# Nanobody mutations at a deoxycytidine triphosphate deaminase interface

Target, deoxycytidine triphosphate deaminase from Gammaproteobacteria: MKELDTQTRTELEAAAFRRLLAHLDTHKEVQNIDLMILADFCRNCLSKWMVAAAEERAVPLDYEAAREYVYGMPYNEWKTRYQQPATAEQQAAFEARQAAKREAAQIQGVS

Starting nanobody, numbered sequentially along its chain: EVQLLESGGGEVQPGGSLRLSCAASGFTVSSYMMSWYRQAPGKQREWVSEILSSGSTEYAESVKGRFTISRDNAKNTLYLQMSSLRAEDTAVYYCATTLFDFDDPDGDADKYWGQGTLVTVKP

Structure prediction before any mutation:
Amino acid sequence: MKELDTQTRTELEAAAFRRLLAHLDTHKEVQNIDLMILADFCRNCLSKWMVAAAEERAVPLDYEAAREYVYGMPYNEWKTRYQQPATAEQQAAFEARQAAKREAAQIQGVS
Amino acid sequence: EVQLLESGGGEVQPGGSLRLSCAASGFTVSSYMMSWYRQAPGKQREWVSEILSSGSTEYAESVKGRFTISRDNAKNTLYLQMSSLRAEDTAVYYCATTLFDFDDPDGDADKYWGQGTLVTVKP
């Protein structure tokens, strides 16, 4: 990786990201809460990361446009077709992760 | 729309007691994690206590044994019973919920919180 020029490295990273989106698209049954439980991010988080990157570069990209790119359809359509209400088990697991994050921040002196 | 409204703050003598209330609307209090935070003048907001959807409770070390978090499902209300109050407990107290907004995840799990209620422990 160090030996690659910046453009080539950027293109490889972009290709991997597009592959990730395509892979997530084959697993629509996996809910955003499942991803949050496992790794503290979700499809909407990827969309927010794109918006943040655009803001850093003064590129106009709103959140709805970023979500349409990440999901391959308007987000409200994806919600209607594929999003399920959280189960009690998912809610409990999500809460346990949120409590662990809070405790970690307290130990490190970060709020 | 999710709303949280704190009340019950006021002035109290050292060693005294207060009960704070947080009236919730737009969601069911017993179905989600609920938390209390506080912010003293010139300091960062700090976590005080939480009650999970299961009913399990946790407390910051500084308030353990003196504060009790609870909820009343019929009133859709969260409580913080404070006793043995000290000067360092003086702060604006906020309730918050772990009703995570998956539509807008840049917020933390406590994105929904109220305007706060002031607790002053007199010298």

All structures and changes in binding described here were computer predictions, not laboratory measurements.

## 1. M33->K

The CDR1 mutation M33->K was predicted to be damaging. Methionine had rested against target E95, with a backbone hydrogen bond to it. Although lysine might seem a natural partner for glutamate, the candidate could not be placed reliably, and the starting design remained the baseline.

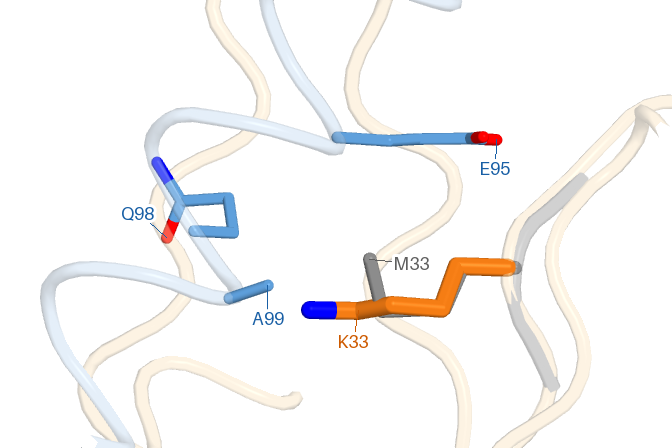
M33->K overlaid on the baseline pose, with the old side chain gray, the new one orange, and target E95, Q98 and A99 blue. Each close-up shows one of several predicted models, with close polar atoms joined by dashes; some don't hold up in repeat predictions, and the text doesn't count them.

## 2. S53->T/F102->Q

Together, S53->T/F102->Q were predicted to be harmful and were dropped. In CDR2, S53 had hydrogen-bonded to target E95, while F102 in CDR3 lay against the target's hydrophobic I33, M36 and F94. No dependable binding geometry emerged, and neither mutation could be blamed alone.

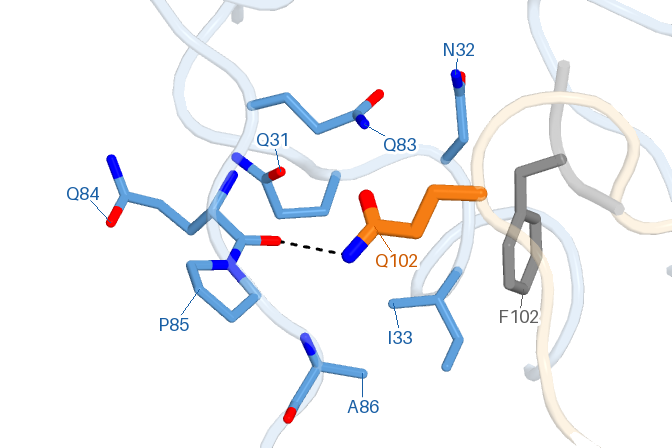
F102->Q with target residues including N32, I33, Q83 and P85.

## 3. E50->Y/D104->Y

The prediction for E50->Y/D104->Y was damaging, so the baseline stood. Binder E50 had formed a salt bridge with target R102, and binder D104 with target K48. Neutral tyrosines cannot replace that charge pairing, which may explain why the modelled complex became uncertain.

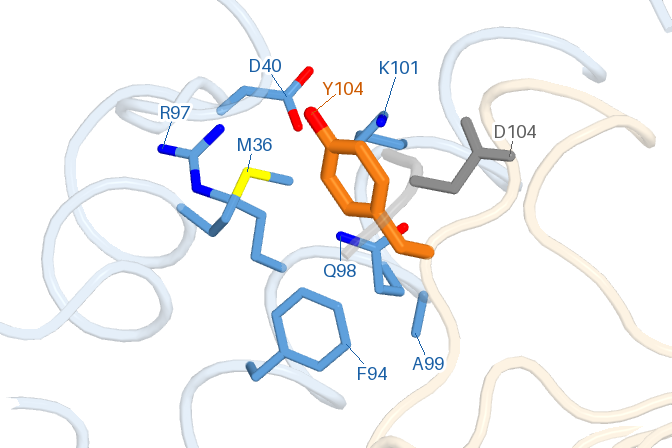
D104->Y overlaid on the baseline pose, with target M36, D40, F94 and K101.

## 4. M33->H/D103->Y

M33->H/D103->Y was predicted to be harmful and was set aside. Besides altering the methionine beside target E95, it removed a CDR3 aspartate that paired with target K79 and hydrogen-bonded to target Y75. Without a trustworthy pose, the roles of the new rings were unknown.

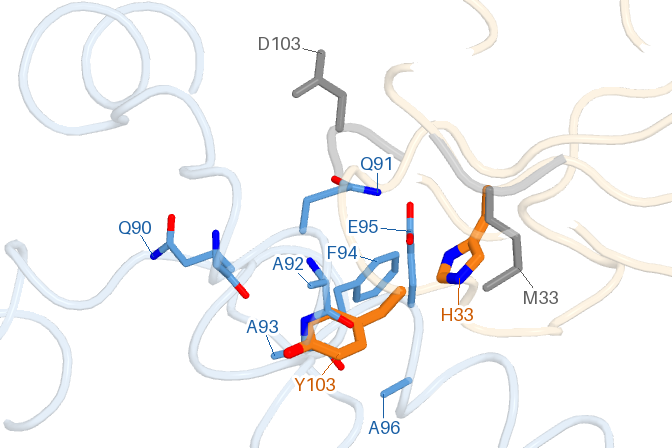
M33->H/D103->Y overlaid on the baseline pose, with target E89 through A96.

## 5. S53->Y/D103->Y

Combining S53->Y/D103->Y was predicted to be damaging, leaving the baseline unchanged. The serine had hydrogen-bonded to target E95, and the aspartate had engaged target Y75 and K79. Bulky rings may have fitted these polar sites poorly, though the model offered no reliable arrangement to inspect.

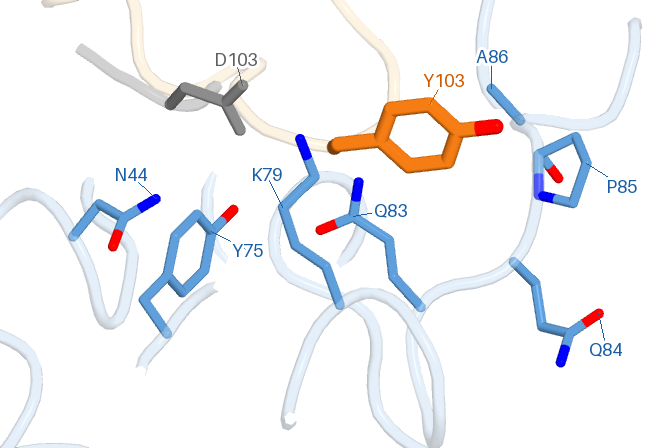
D103->Y overlaid on the baseline pose, with target N44, Y75, K79 and Q83.

## 6. E50->R

On its own, E50->R was predicted to be harmful and was rejected. It replaced the CDR2 salt-bridge partner of target R102 with another positive residue, and the binder's placement became uncertain. Lost attraction was a plausible cause, consistent with the earlier candidate carrying tyrosine here, and repulsion may have added to it.

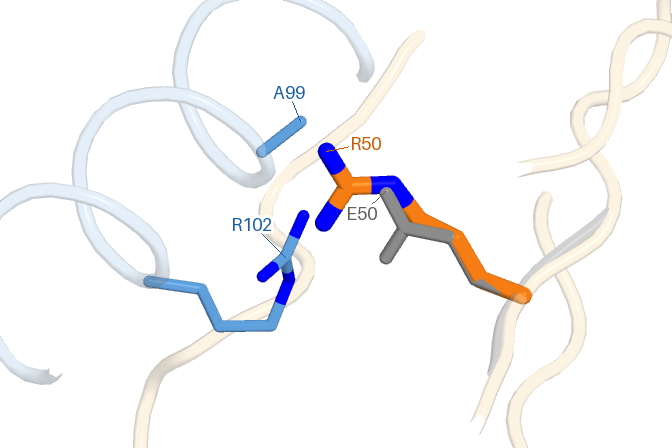
E50->R overlaid on the baseline pose, with target A99 and R102.

## 7. E58->T/F102->S

E58->T/F102->S was predicted to be advantageous and became the baseline. In CDR2, E58 had lacked a steady partner, and T58 only grazed target E103. Binder S102 gave up phenylalanine's hydrophobic contacts and made a backbone hydrogen bond to target Q83.

The nanobody shifted, gaining hydrogen bonds from its Y37 to target R102 and from its Y59 and E61 backbones to target Q106. The benefit may have come from this repositioning, but could not be assigned to either mutation.

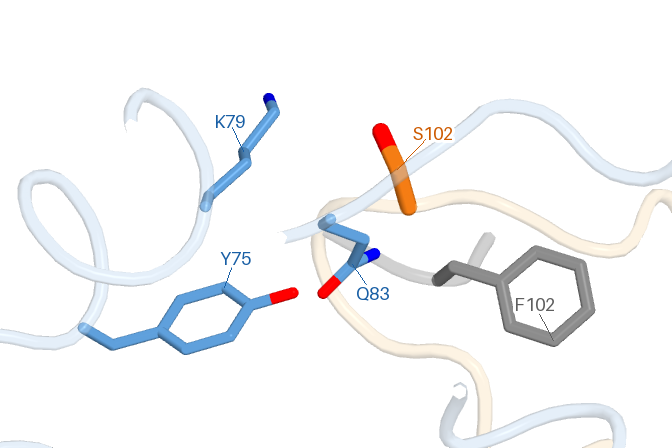
F102->S with target Y75, K79 and Q83, the old binder overlaid on the new pose.

## 8. L52->Y

In CDR2, L52->Y was predicted to be helpful and was carried forward. Both side chains sat against target E95 and A99, so local contacts did not explain the gain. Elsewhere, binder D110 acquired a salt bridge with target K48, while CDR3 lost its hydrogen bond to target Q83 and its packing against target K79 and C45.

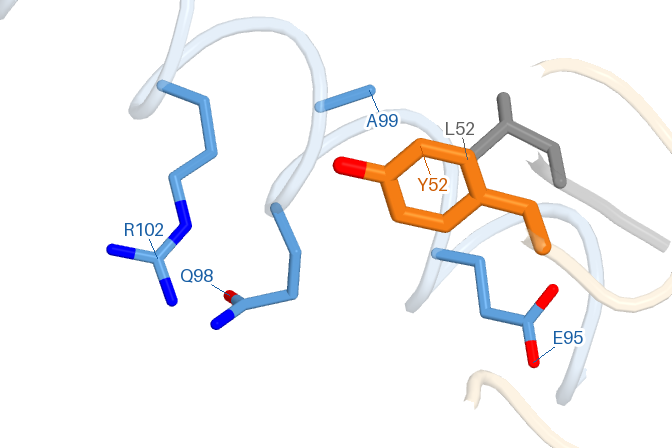
L52->Y with target E95, Q98, A99 and R102.

## 9. D106->I

D106->I was predicted to be tolerated, with essentially no change. The CDR3 aspartate had made no persistent contact, whereas isoleucine reached target M36. This chemically sensible hydrophobic pairing brought no clear benefit, and the baseline kept D106.

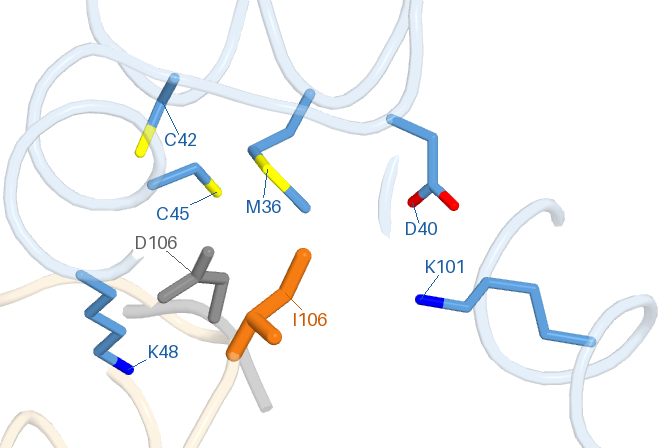
D106->I with target residues including M36, D40, C45 and K48.

## 10. M33->P/F100->M

M33->P/F100->M was predicted to be severely damaging and was discarded. Binder M33 had contacted target F94, E95 and Q98, while binder F100 covered target N32, I33, M36 and F94. Proline restricts the backbone and lacks an amide hydrogen, and methionine lacks a flat aromatic face. Either change could have contributed to the absence of a credible pose.

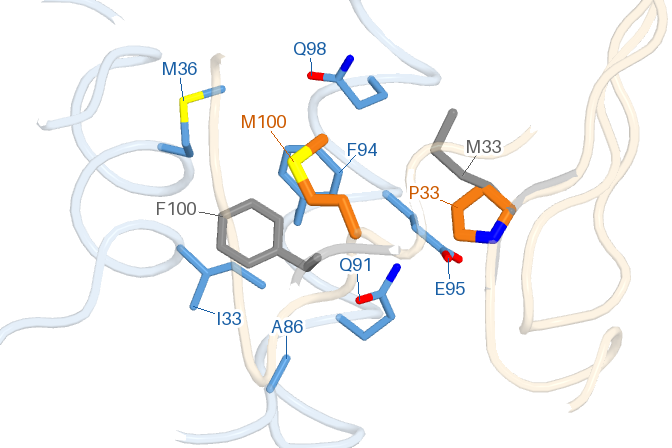
M33->P/F100->M overlaid on the baseline pose, with target I33, M36, F94 and E95.

## 11. S102->Y/G107->R

The CDR3 pair S102->Y/G107->R was predicted to be advantageous, giving a new baseline. Binder S102 had only brushed target K79 and Q83; tyrosine lay against target Q91, F94 and E95 and hydrogen-bonded to that glutamate. Binder G107 had no stable contact, whereas arginine stretched along target M36 and C45 and formed a salt bridge with target D40, despite the nearby positive charge of target K101.

The pose moved, and binder M33 lost its hold on target E95. Both larger side chains found suitable partners, but their contributions were not separated.

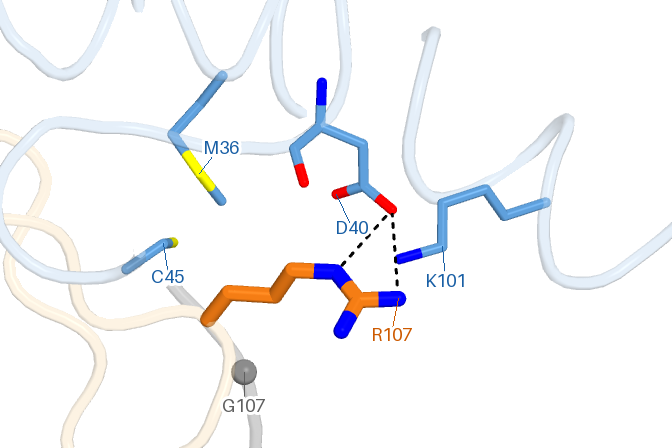
G107->R with target M36, D40, C45 and K101.

## 12. S54->K/D103->L

A strongly harmful effect was predicted for S54->K/D103->L, which was not kept. Binder S54 had hydrogen-bonded to target E95, and binder D103 to target Q83 and the A86 backbone. In a shifted pose, lysine merely skimmed target A92 and E95, and leucine scarcely reached target R67. Losing those polar anchors probably outweighed the renewed contacts of binder M33.

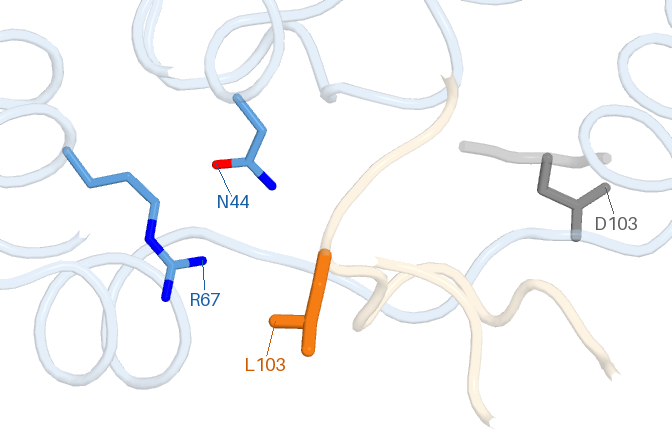
D103->L with target N44 and R67, the old binder overlaid on the new pose.

## 13. Y52->H/D103->P

Y52->H/D103->P was predicted to be highly damaging, and the baseline held. Binder Y52 had leaned on target E95 and Q98 and hydrogen-bonded to the A99 backbone, while binder D103 engaged the target's Q83–A86 loop. No convincing complex emerged. Histidine's different packing or proline's constraint on CDR3 might have been responsible.

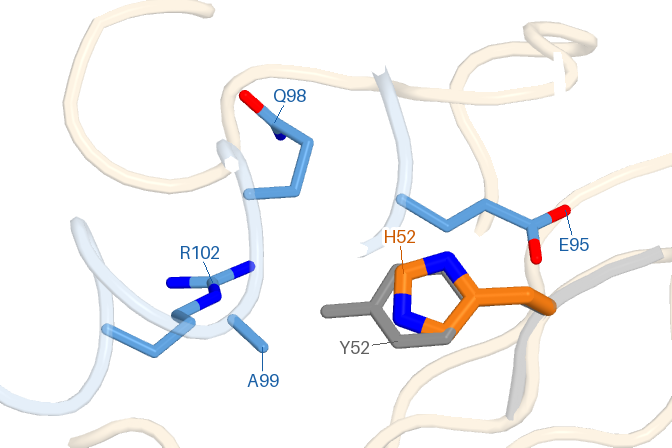
Y52->H overlaid on the baseline pose, with target E95, Q98, A99 and R102.

## 14. Y52->D

The single mutation Y52->D was predicted to be very harmful and was dropped. It exchanged the ring lying against target E95 and Q98 for a short, negative side chain. Reduced packing and repulsion from that glutamate were reasonable explanations, although the pose was too uncertain to confirm them.

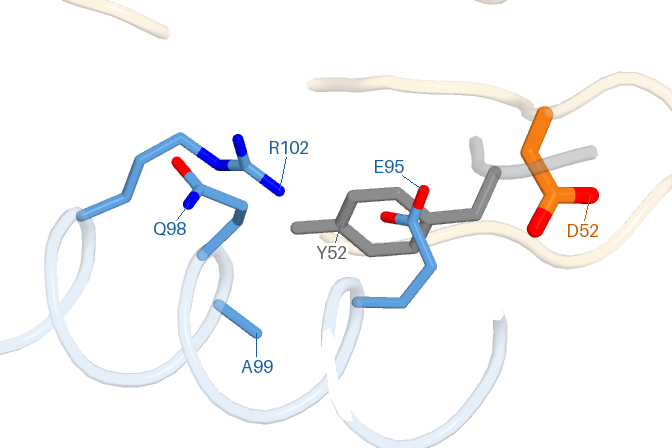
Y52->D with target E95, Q98, A99 and R102.

## 15. D104->N/D108->Y

In CDR3, D104->N/D108->Y was predicted to be severely damaging and was rejected. Binder N104 preserved the aspartate's hydrogen bonds to target N44 and Y75. Binder Y108 settled against target C45, K48 and W49, where aspartate had made only glancing contact.

These local contacts did not explain the outcome. The removal of negative charge may have mattered, as may the hydrogen bonds lost between CDR2 and target E95 and A99.

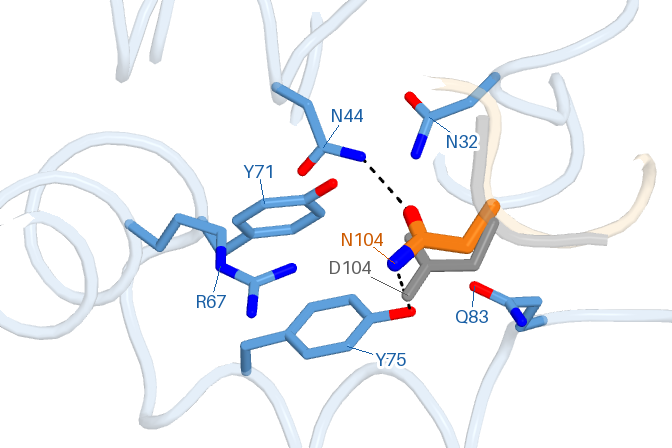
D104->N with target residues including N32, N44, R67 and Y75.

## 16. Y52->L

Restoring leucine through Y52->L was predicted to be helpful, and this candidate became the baseline. Leucine stayed against target E95 but gave up tyrosine's contacts with target Q98 and A99. Among other rearrangements, binder S31 gained a backbone hydrogen bond to target Q91, and binder M33 moved from target F94 to E95 and Q98.

The preference seen in candidate 8 had reversed, suggesting that the intervening CDR3 mutations and pose shift changed what fitted here.

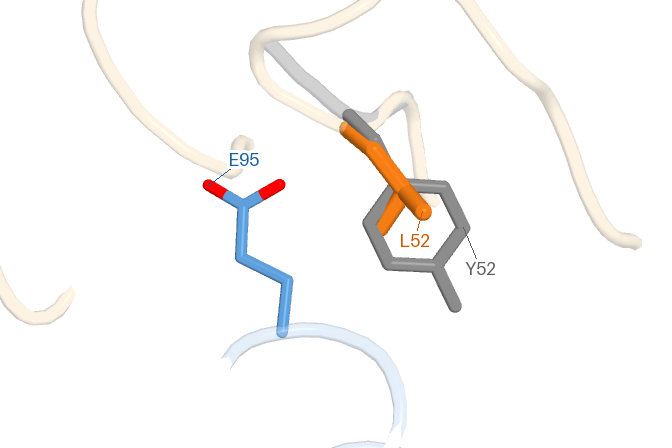
Y52->L with target E95, the old binder overlaid on the new pose.

## 17. S53->D/F100->L

S53->D/F100->L was predicted to be strongly harmful and went no further. Binder S53 had hydrogen-bonded to target Q91 and E95, and binder F100 had rested on target F94 and Q98. The candidate could not be positioned with confidence, perhaps because aspartate repelled the glutamate or leucine replaced the aromatic surface poorly.

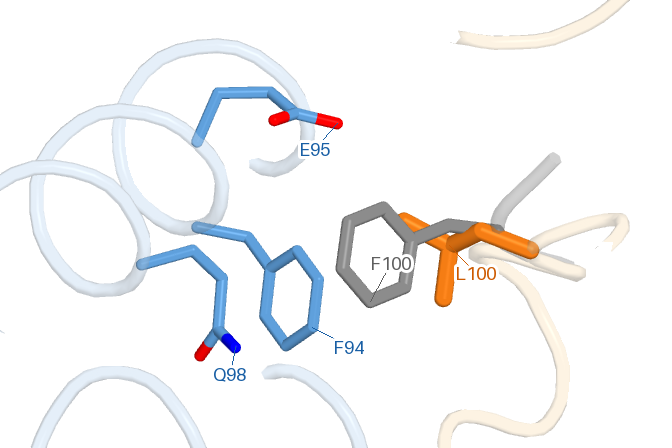
F100->L with target F94, E95 and Q98.

## 18. S54->K/Y102->M

For S54->K/Y102->M, the predicted effect was highly damaging, so the baseline stayed. Binder position 54 traded a faint contact with target E95 for packing against target A92. In the shifted pose, binder M102 hardly met target Y75 and Q83, and tyrosine's contacts with target Q91, F94 and E95 were gone. That loss was a plausible cause, but lysine's share remained unresolved.

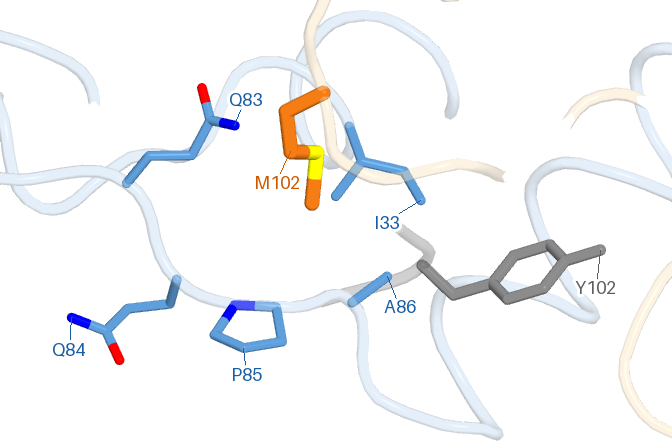
Y102->M with target I33 and Q83 through A86, the old binder overlaid on the new pose.

## The best design and what the predictions favored

Candidate 16 was the best overall, carrying E58->T/F102->Y/G107->R relative to the start. The combination was predicted to be highly advantageous, with a confidently modelled interface.

Its sequence: EVQLLESGGGEVQPGGSLRLSCAASGFTVSSYMMSWYRQAPGKQREWVSEILSSGSTTYAESVKGRFTISRDNAKNTLYLQMSSLRAEDTAVYYCATTLFDYDDPDRDADKYWGQGTLVTVKP

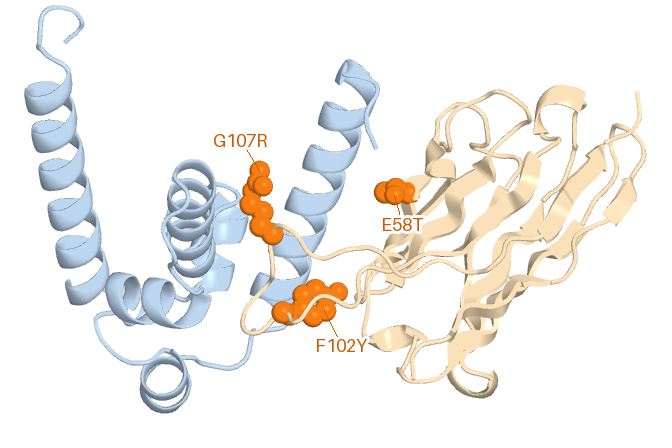
The whole final complex, with the target pale blue, the binder pale orange and side chains differing from the start as orange spheres.

The predictions favored a binder that covered the target's helical Q91, F94, E95 and Q98 with hydrophobic M33 and L52, aromatic F100 and Y102, and a small hydrogen-bonding S53. Whether leucine or tyrosine suited binder position 52 depended on the surrounding design.

Around that core, they favored complementary charges: binder E50 with target R102, binder D106 and D108 with target K48, and binder R107 with target D40. Binder D103 and D104 supplied short polar side chains for the target's A86 backbone and its N32, N44 and Y75, while binder P105 covered the hydrophobic target patch of I33, M36 and F94.

The clearest things to avoid, each tested alone, were lysine at binder position 33, arginine at 50 and aspartate at 52. Replacing binder S53, S54, F100, D103, D104 or D108 was also disfavored, though only in paired mutations. Extra packing alone did not ensure better predicted binding, so the favored pattern combined hydrophobic coverage with intact polar anchors.